# Substitutions in a minibinder against bacterial thioredoxin

The target was bacterial thioredoxin: MNEITDNTYKDELAVIQPVILDFWAPWCQPCHAIAPVVEAIAAKYQDRIKICKVNADDNPLLTVKYDVRGLPTLILIKNSRAIDRRVGLVSQTHIESMIDHHSPTAALDEVTHAI

The starting minibinder was: QNEDDFTPEEYEFGRAMSRSMRRAREQGLPGPELLFQAMVEILTPLAAGDPAGMRAKIAEARAKLSPAYDPDLDEAEEFADR

Modelled complex:
């Protein structure tokens, strides 16, 4: 998964697919617990979303830009705008529901490529 | 808004925040999550040009955090003095 920084985020977010920003810090134990869930989602949604990690300790400008007040925070970016978020230790099902709610439909994603 | 660059003052505070979080990590200071939250809360009045608001958030942070963080809060207070 990509790590992005205060210096690289503009280029990393300039993509057509939705982006999830995973805000974390070394001192955040729930952040370490959610990491395997985020990896499973990255594998399942491989070409449909881009997942980027943000170390909140080292990237305070991104943390402030997205109003991150607690960790972990997952922010869904679409068309360069934050459109949804989940804060704290959330299940894979809840994260997938966030992604699917803002997609046309999960069942139609393969058909969308044909058009 | 979300696509705009930070002001010079916001950028300087962000770098101070990173230094404070690094110090907390390197020295094993207690409650780094509270320092993180405090620094985020100070940025709102800083961005608004509200030194009294900044001092209020700093005072709240002093009451919650270990005294070991007083140097970090002293640095944050310098931003309010500008």
């Amino acid at each position: 998964m990509n790590e992005i920084t205060d210096n690289t985020y503009k280029d990393e977010l300039a993509v057509i697919q939705p982006v999830i920003l995973d805000f974390w810090a070394p001192w955040c134990q729930p952040c370490h617990a959610i990491a395997p869930v985020v990896e499973a989602i990255a594998a399942k949604y491989q070409d449909r979303i881009k997942i980027c990690k943000v170390n909140a300790d080292d990237n305070p400008l991104l943390t402030v830009k997205y109003d991150v007040r607690g960790l972990p925070t997952l922010i869904l970016i679409k068309n360069s705008r934050a459109i949804d978020r989940r804060v704290g230790l959330v299940s894979q099902t809840h994260i997938e529901s966030m992604i699917d709610h803002h997609s046309p439909t999960a069942a139609l994603d393969e058909v969308t490529h044909a058009i | 808004q979300n696509e705009d660059d930070f002001t010079p003052e916001e950028y300087e505070f962000g770098r101070a925040m990173s230094r404070s979080m690094r110090r907390a990590r390197e020295q094993g200071l207690p409650g780094p999550e509270l320092l993180f939250q405090a620094m985020v809360e100070i940025l709102t009045p800083l961005a608004a040009g509200d030194p009294a608001g900044m001092r209020a958030k700093i005072a709240e942070a002093r009451a919650k955090l270990s005294p070991a963080y007083d140097p970090d809060l002293d640095e944050a207070e310098e931003f309010a003095d500008r």

All structures and binding effects here were computed, and only experiments could confirm them.

## Step 1: glutamate in place of Asp5

Binder Asp5, in a loop near the N terminus, formed a salt bridge with target Lys10. With glutamate there, predicted affinity stayed about level with the starting design, which remained the reference. The bridge survived while a few other contacts shifted, suggesting that either acid could reach the lysine.

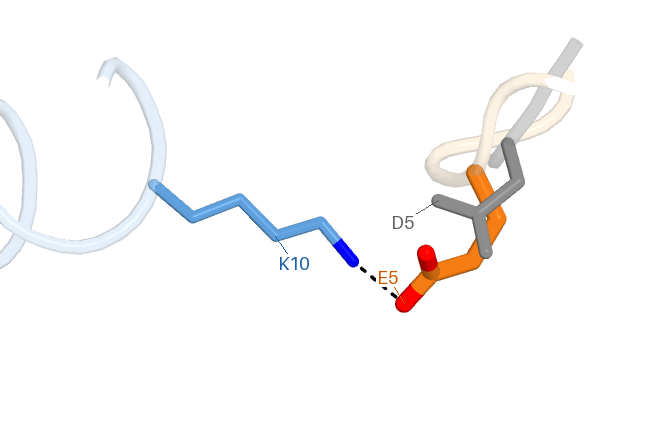
Glutamate in place of Asp5 beside target Lys10, with the old side chain gray, the new one orange and target residues blue. The close-ups each come from a single predicted structure, whose polar contacts are dashed; the description keeps to bonds found in a majority of the models.

## Step 2: threonine in place of Phe36

Phe36, in the binder's second helix, packed against target Trp27, Ala56, Thr63 and Leu71. Threonine seemed to hurt predicted binding, and the variant could not be placed reliably on the target. A small polar side chain probably could not cover this mostly nonpolar patch.

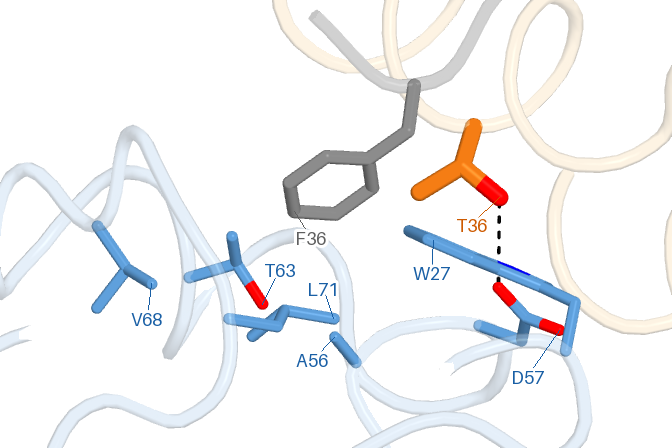
Threonine in place of Phe36, with target Trp27, Ala56, Thr63 and Leu71.

## Step 3: asparagine in place of Asp81

Asp81, in the binder's fourth helix, had no lasting contact with the target. Modelled binding held steady with asparagine, and the reference stood. The amide made no lasting contact either, so the charge here probably mattered little.

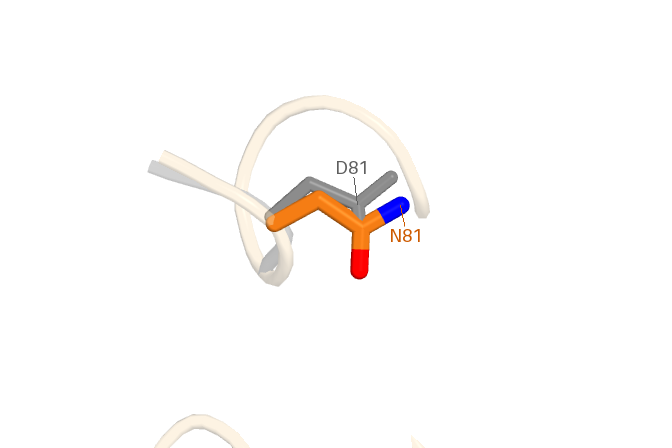
Asparagine in place of Asp81, with the old binder laid onto the new pose and no target residue close enough to draw.

## Step 4: aspartate in place of Glu10

Glu10, in the binder's first helix, only grazed target Leu61. When aspartate was introduced, the prediction was weaker binding, with no dependable docked arrangement. So faint a contact hardly explained the loss, though aspartate's poorer helix propensity may have contributed.

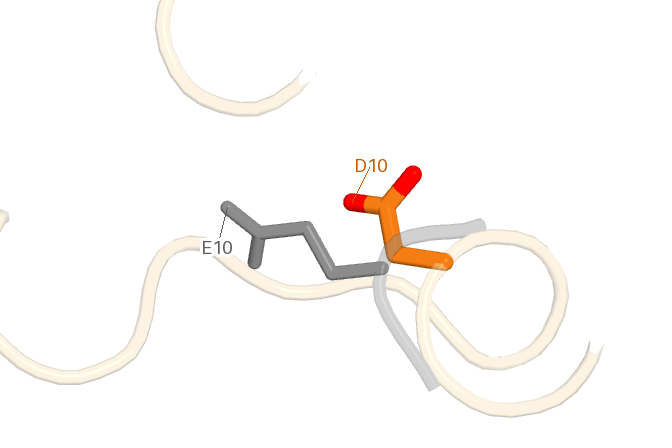
Aspartate in place of Glu10, with the variant laid onto the earlier pose and no target residue close enough to draw.

## Step 5: arginine in place of Glu3

Glu3, in the binder's opening loop, kept no consistent contact with the target. Arginine was probably a wash for computed binding and was not adopted. It merely brushed target Lys65, apparently too loosely for the charge reversal to matter.

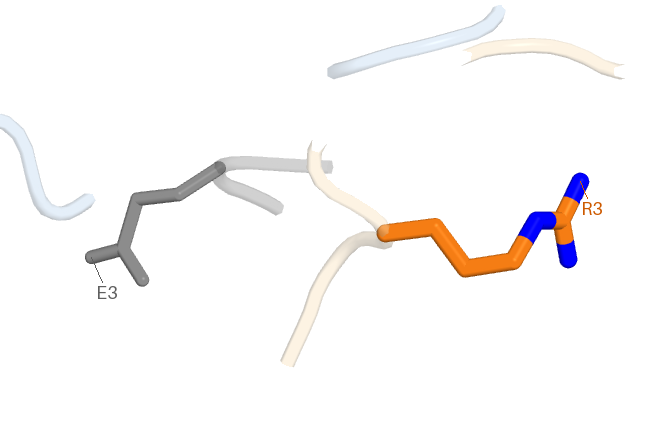
Arginine in place of Glu3, with the old binder laid onto the new pose and no target residue close enough to draw.

## Step 6: isoleucine in place of Phe36

Here a branched hydrocarbon replaced the binder ring that lay against target Trp27, Ala56, Thr63 and Leu71. Predicted affinity fell below the reference. Ile36 retained only Trp27, and although binder Val40 picked up target Val64 and binder Glu41 paired with target Arg69, these did not compensate. The site apparently needed the ring's size and shape as well as its hydrophobicity.

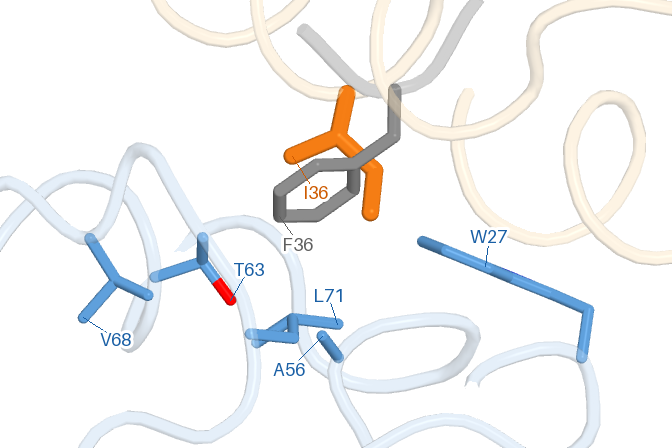
Isoleucine in place of Phe36, with target Trp27, Ala56, Thr63 and Leu71.

## Step 7: tryptophan in place of Thr44

Thr44, in the binder's second helix, made glancing contact with target Arg69. Tryptophan seemed not to matter for predicted binding, so threonine stayed. The indole lay against target Val64, Asp67 and Arg69, while binder Ser18 lost contact with target Pro60. Covering this partly charged surface may have been worth little.

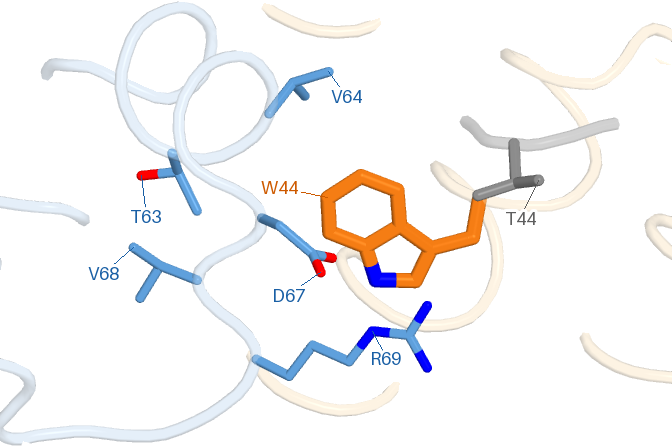
Tryptophan in place of Thr44, with target Val64, Asp67 and Arg69.

## Step 8: glutamate in place of Met21

Met21, in the binder's first helix, rested against target Trp27 and Asp57. Modelled binding deteriorated with glutamate, and no trustworthy pose emerged. The substitution likely both removed nonpolar packing from the tryptophan and brought a negative charge near the aspartate.

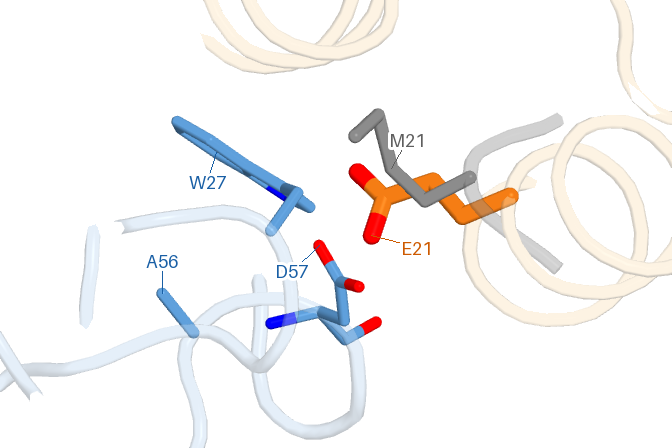
Glutamate in place of Met21, with target Trp27, Ala56 and Asp57.

## Step 9: alanine in place of Phe36

This substitution cut the binder's Phe36, which touched target Trp27, Ala56, Thr63 and Leu71, back to a methyl group. The predicted verdict was severe impairment, and the binding geometry became uncertain. The smallest of the three replacements fared worst, consistent with the ring serving as an anchor.

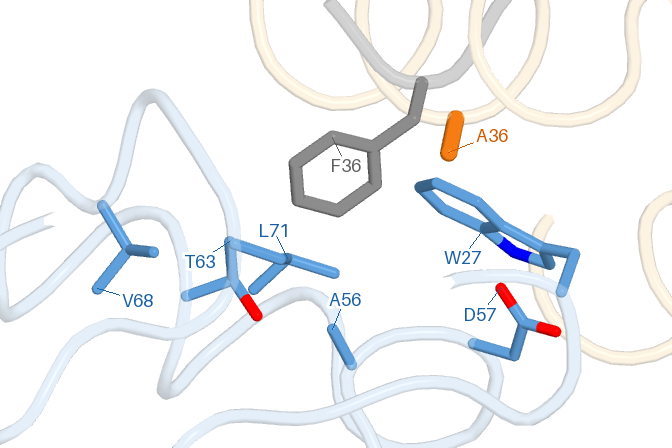
Alanine in place of Phe36, with target Trp27, Ala56, Thr63 and Leu71.

## Step 10: methionine in place of Thr44

A flexible, nonpolar chain replaced the binder threonine that skimmed target Arg69. Computed binding came out about even, leaving the reference unchanged. Like tryptophan, methionine reached target Val64, Asp67 and Arg69, again suggesting that extra contact here bought little.

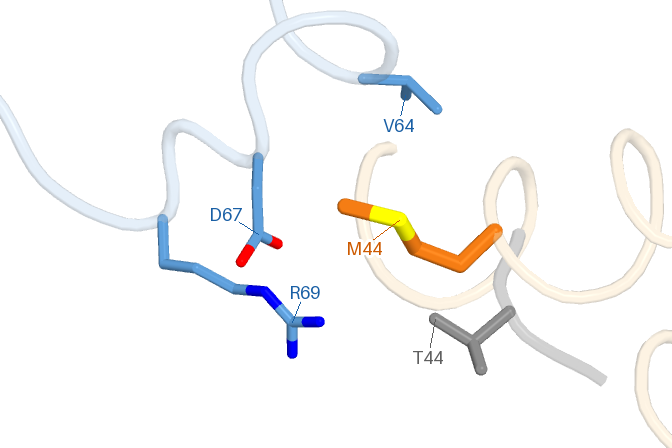
Methionine in place of Thr44, with target Val64, Asp67 and Arg69.

## Step 11: isoleucine in place of Pro32

Pro32, early in the binder's second helix, packed against target Trp27. With isoleucine, predicted affinity improved, and this variant became the reference.

Ile32 still met Trp27, perhaps fitting the indole better or letting the helix settle differently. Elsewhere, binder Asp4 gained a backbone hydrogen bond to target Tyr9, binder Phe6 reached the same tyrosine, and binder Val40 met target Val64, while binder Ser18 left target Pro60. The Tyr9 contacts had also appeared in step 1 without benefit, so they were unlikely to be the whole explanation.

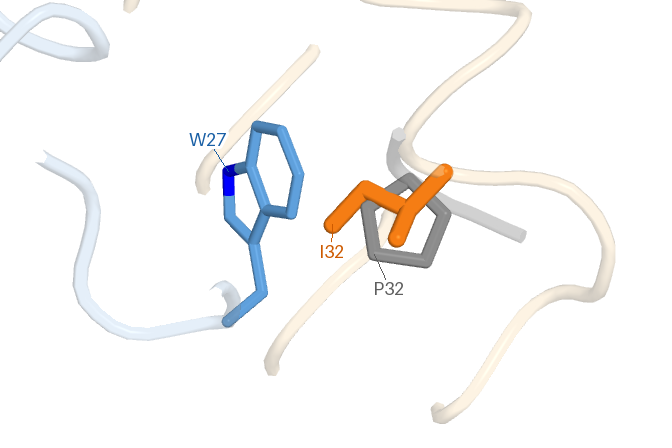
Isoleucine in place of Pro32, with target Trp27.

## Step 12: glutamate in place of Tyr11

Tyr11, in the binder's first helix, leaned on target Leu61. Glutamate appeared to harm predicted binding relative to the new reference. It still touched Leu61, but the binder lost Asp4's hydrogen bond to target Tyr9 and Val40's contact with target Val64. A carboxylate was probably a poorer partner for leucine than an aromatic ring.

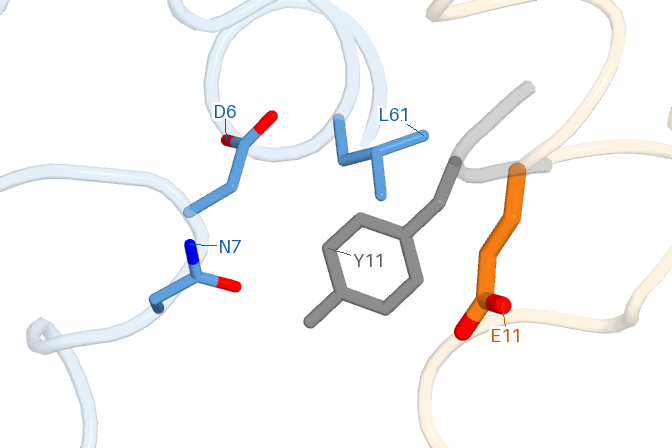
Glutamate in place of Tyr11, with target Asp6, Asn7 and Leu61.

## Step 13: glutamate in place of Leu43

In the reference, Leu43 of the binder's second helix sat against target Pro60, Leu61 and Val64. Modelled binding worsened with glutamate. Only the Val64 contact remained, presumably because this nonpolar stretch of target helix offered a charge nothing in return for its lost water.

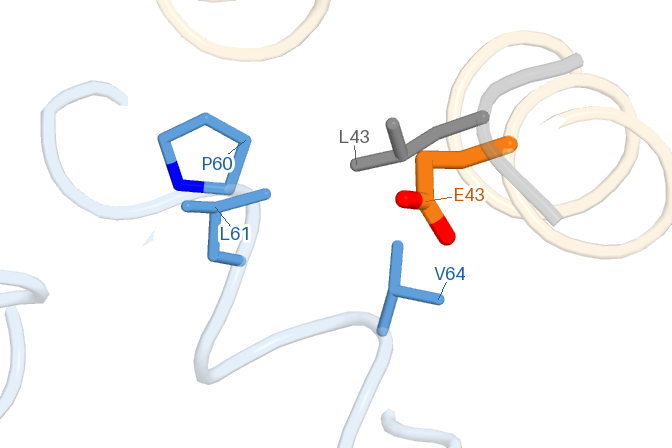
Glutamate in place of Leu43, with target Pro60, Leu61 and Val64.

## Step 14: threonine in place of Phe6

Phe6, in the binder's opening loop, now packed against target Asp6, Tyr9 and Leu61. Once threonine was introduced, binding was expected to suffer.

Thr6 only brushed target Val64 and Lys65. Binder Asp4, Asp5 and Met17 lost their links to target Tyr9, Lys10 and Pro60, respectively. New contacts from binder Ser18 to target Pro60, and from binder Val40 and Thr44 to target Arg69, did not make up the difference. The ring had probably held the loop against the target.

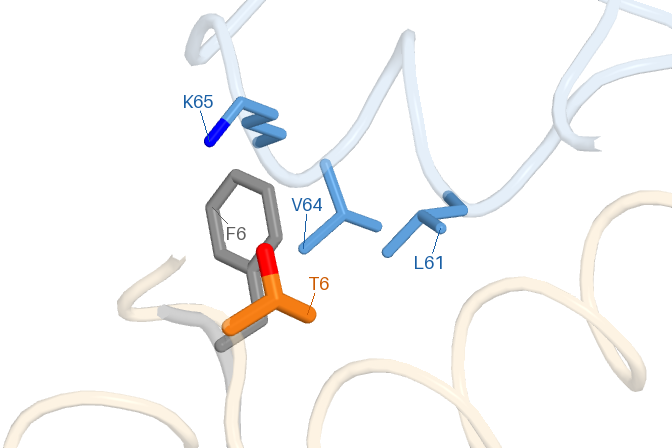
Threonine in place of Phe6, with target Leu61, Val64 and Lys65 and the old binder laid onto the new pose.

## Step 15: phenylalanine in place of Met17

Met17, in the binder's first helix, lay against target Pro60. Phenylalanine was a probable improvement in computed binding, and it joined Ile32 in the reference. The partner was still Pro60, so the gain may have come from a better fit, since aromatic faces stack well on proline rings.

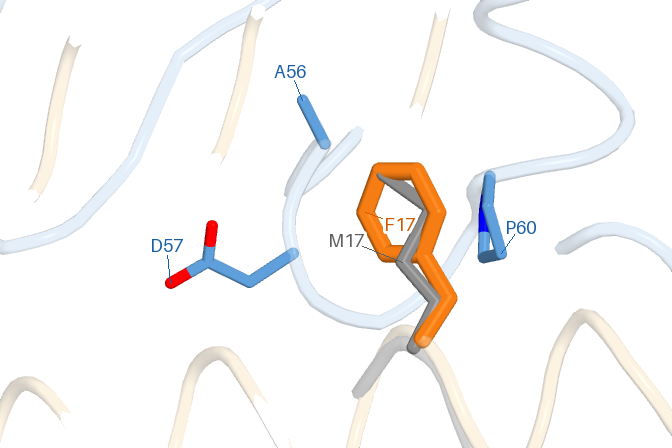
Phenylalanine in place of Met17, with target Ala56, Asp57 and Pro60.

## Step 16: leucine in place of Ser18

Ser18, next along the binder's first helix, hydrogen-bonded to the backbone of target Asp57. With leucine, predicted affinity dropped far below the reference.

Leu18 pressed against target Asp58 and Pro60 but could not supply the hydrogen bond. Binder Phe6, Glu10 and Arg25 also lost their packing against target Tyr9, Leu61 and Pro26, respectively. The extra bulk likely nudged the helix out of position.

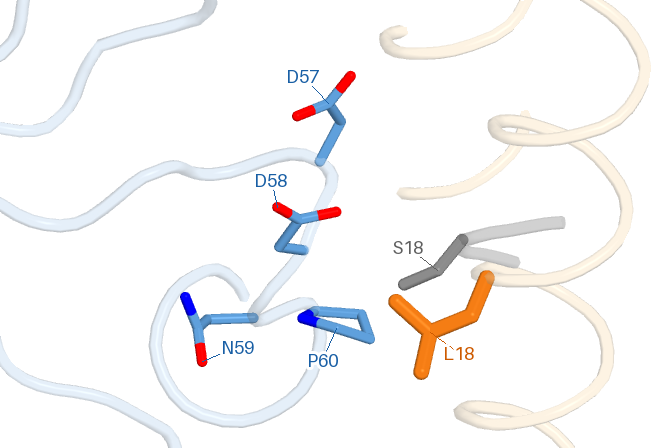
Leucine in place of Ser18, with target Asp57, Asp58 and Pro60.

## Step 17: glutamate in place of Tyr11, with Phe17 present

Binder Tyr11 still rested on target Leu61 when this substitution was repeated in the updated reference. It again seemed to hurt predicted binding. Glu11 scarcely reached Leu61, and neighboring binder Glu10 lost its contact there too. Two backgrounds now suggested that this leucine preferred a ring to an acid.

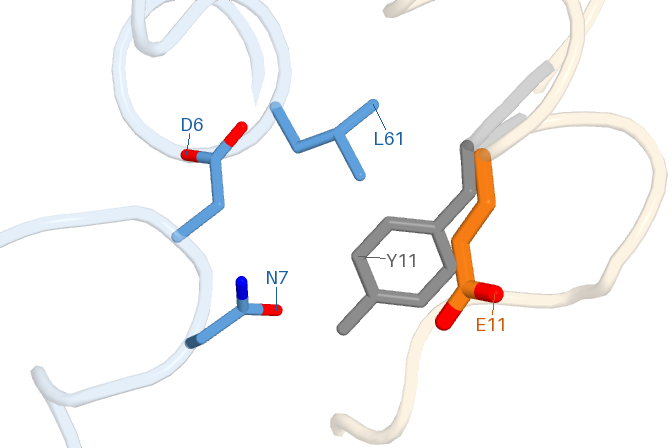
Glutamate in place of Tyr11, with target Asp6, Asn7 and Leu61.

## Step 18: proline in place of Glu3

Glu3, in the binder's opening loop, still had no regular partner on the target. Modelled binding improved with proline, which was carried forward alongside Phe17 and Ile32.

Pro3 only grazed target Lys65, as arginine had without benefit, so contacts did not explain the gain. Proline may have stiffened the loop leading into binder Asp4, Asp5 and Phe6.

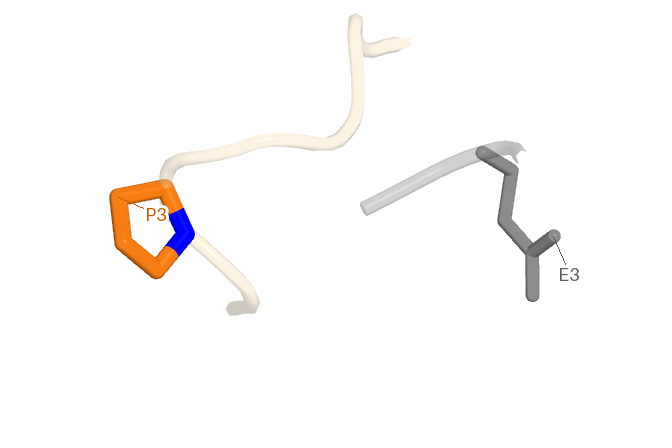
Proline in place of Glu3, with the old binder laid onto the new pose and no target residue close enough to draw.

## Step 19: lysine in place of Thr44

Binder Thr44 now lightly touched target Val64 and Arg69. With lysine introduced, the prediction was essentially no change, and the reference was kept. Lys44 packed on Val64 and formed a salt bridge with target Asp67, but sat near the like charge of Arg69. Those effects may have cancelled, though the equally neutral tryptophan and methionine suggested a position that simply contributed little.

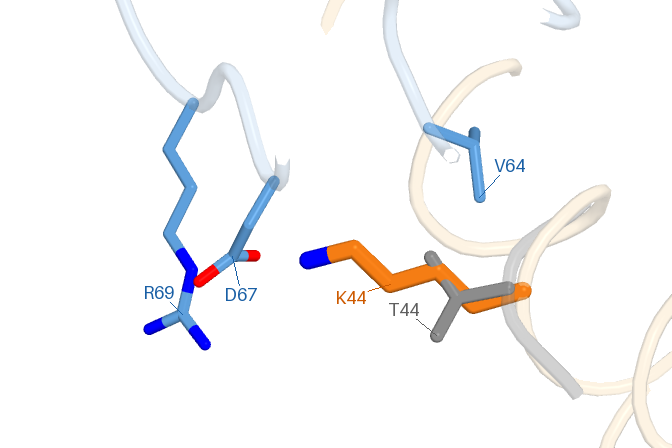
Lysine in place of Thr44, with target Val64, Asp67 and Arg69.

## What the predictions favored against thioredoxin

The best design was the step 18 reference: QNPDDFTPEEYEFGRAFSRSMRRAREQGLPGIELLFQAMVEILTPLAAGDPAGMRAKIAEARAKLSPAYDPDLDEAEEFADR

It carried proline in place of Glu3, phenylalanine in place of Met17 and isoleucine in place of Pro32. Its predicted binding was far better than the starting design's, and its interface was modelled with confidence.

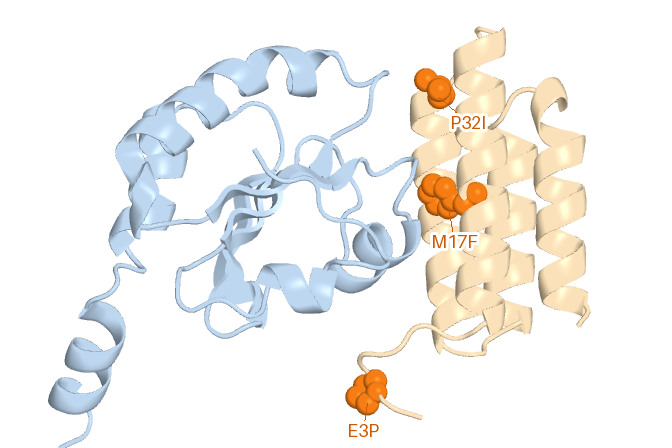
The whole final complex, with the target pale blue, the binder pale orange and the side chains that differ from the start as orange spheres.

The predictions favored nonpolar cover for two target patches. Around target Trp27, the binder did best with a large ring at position 36, which also reached target Ala56, Thr63 and Leu71, supported by Met21 and Ile32. Along target Pro60, Leu61 and Val64, the preferred binder residues were aromatics at 6, 11 and 17, and leucine at 43.

Between the patches, the models favored a small hydrogen-bonding residue at binder position 18, where serine met the backbone of target Asp57. Binder Arg25 also paired with Asp57, though it was never varied. In the opening loop, proline was preferred at 3, and either acid at 5 could pair with target Lys10.

The changes to avoid, on these predictions, were shrinking binder Phe6 or Phe36, putting an acid at 11, 21 or 43, placing a bulky nonpolar group at 18, and shortening Glu10 to aspartate. Positions 44 and 81 tolerated everything tried, and the added contacts at 44 brought no clear predicted gain.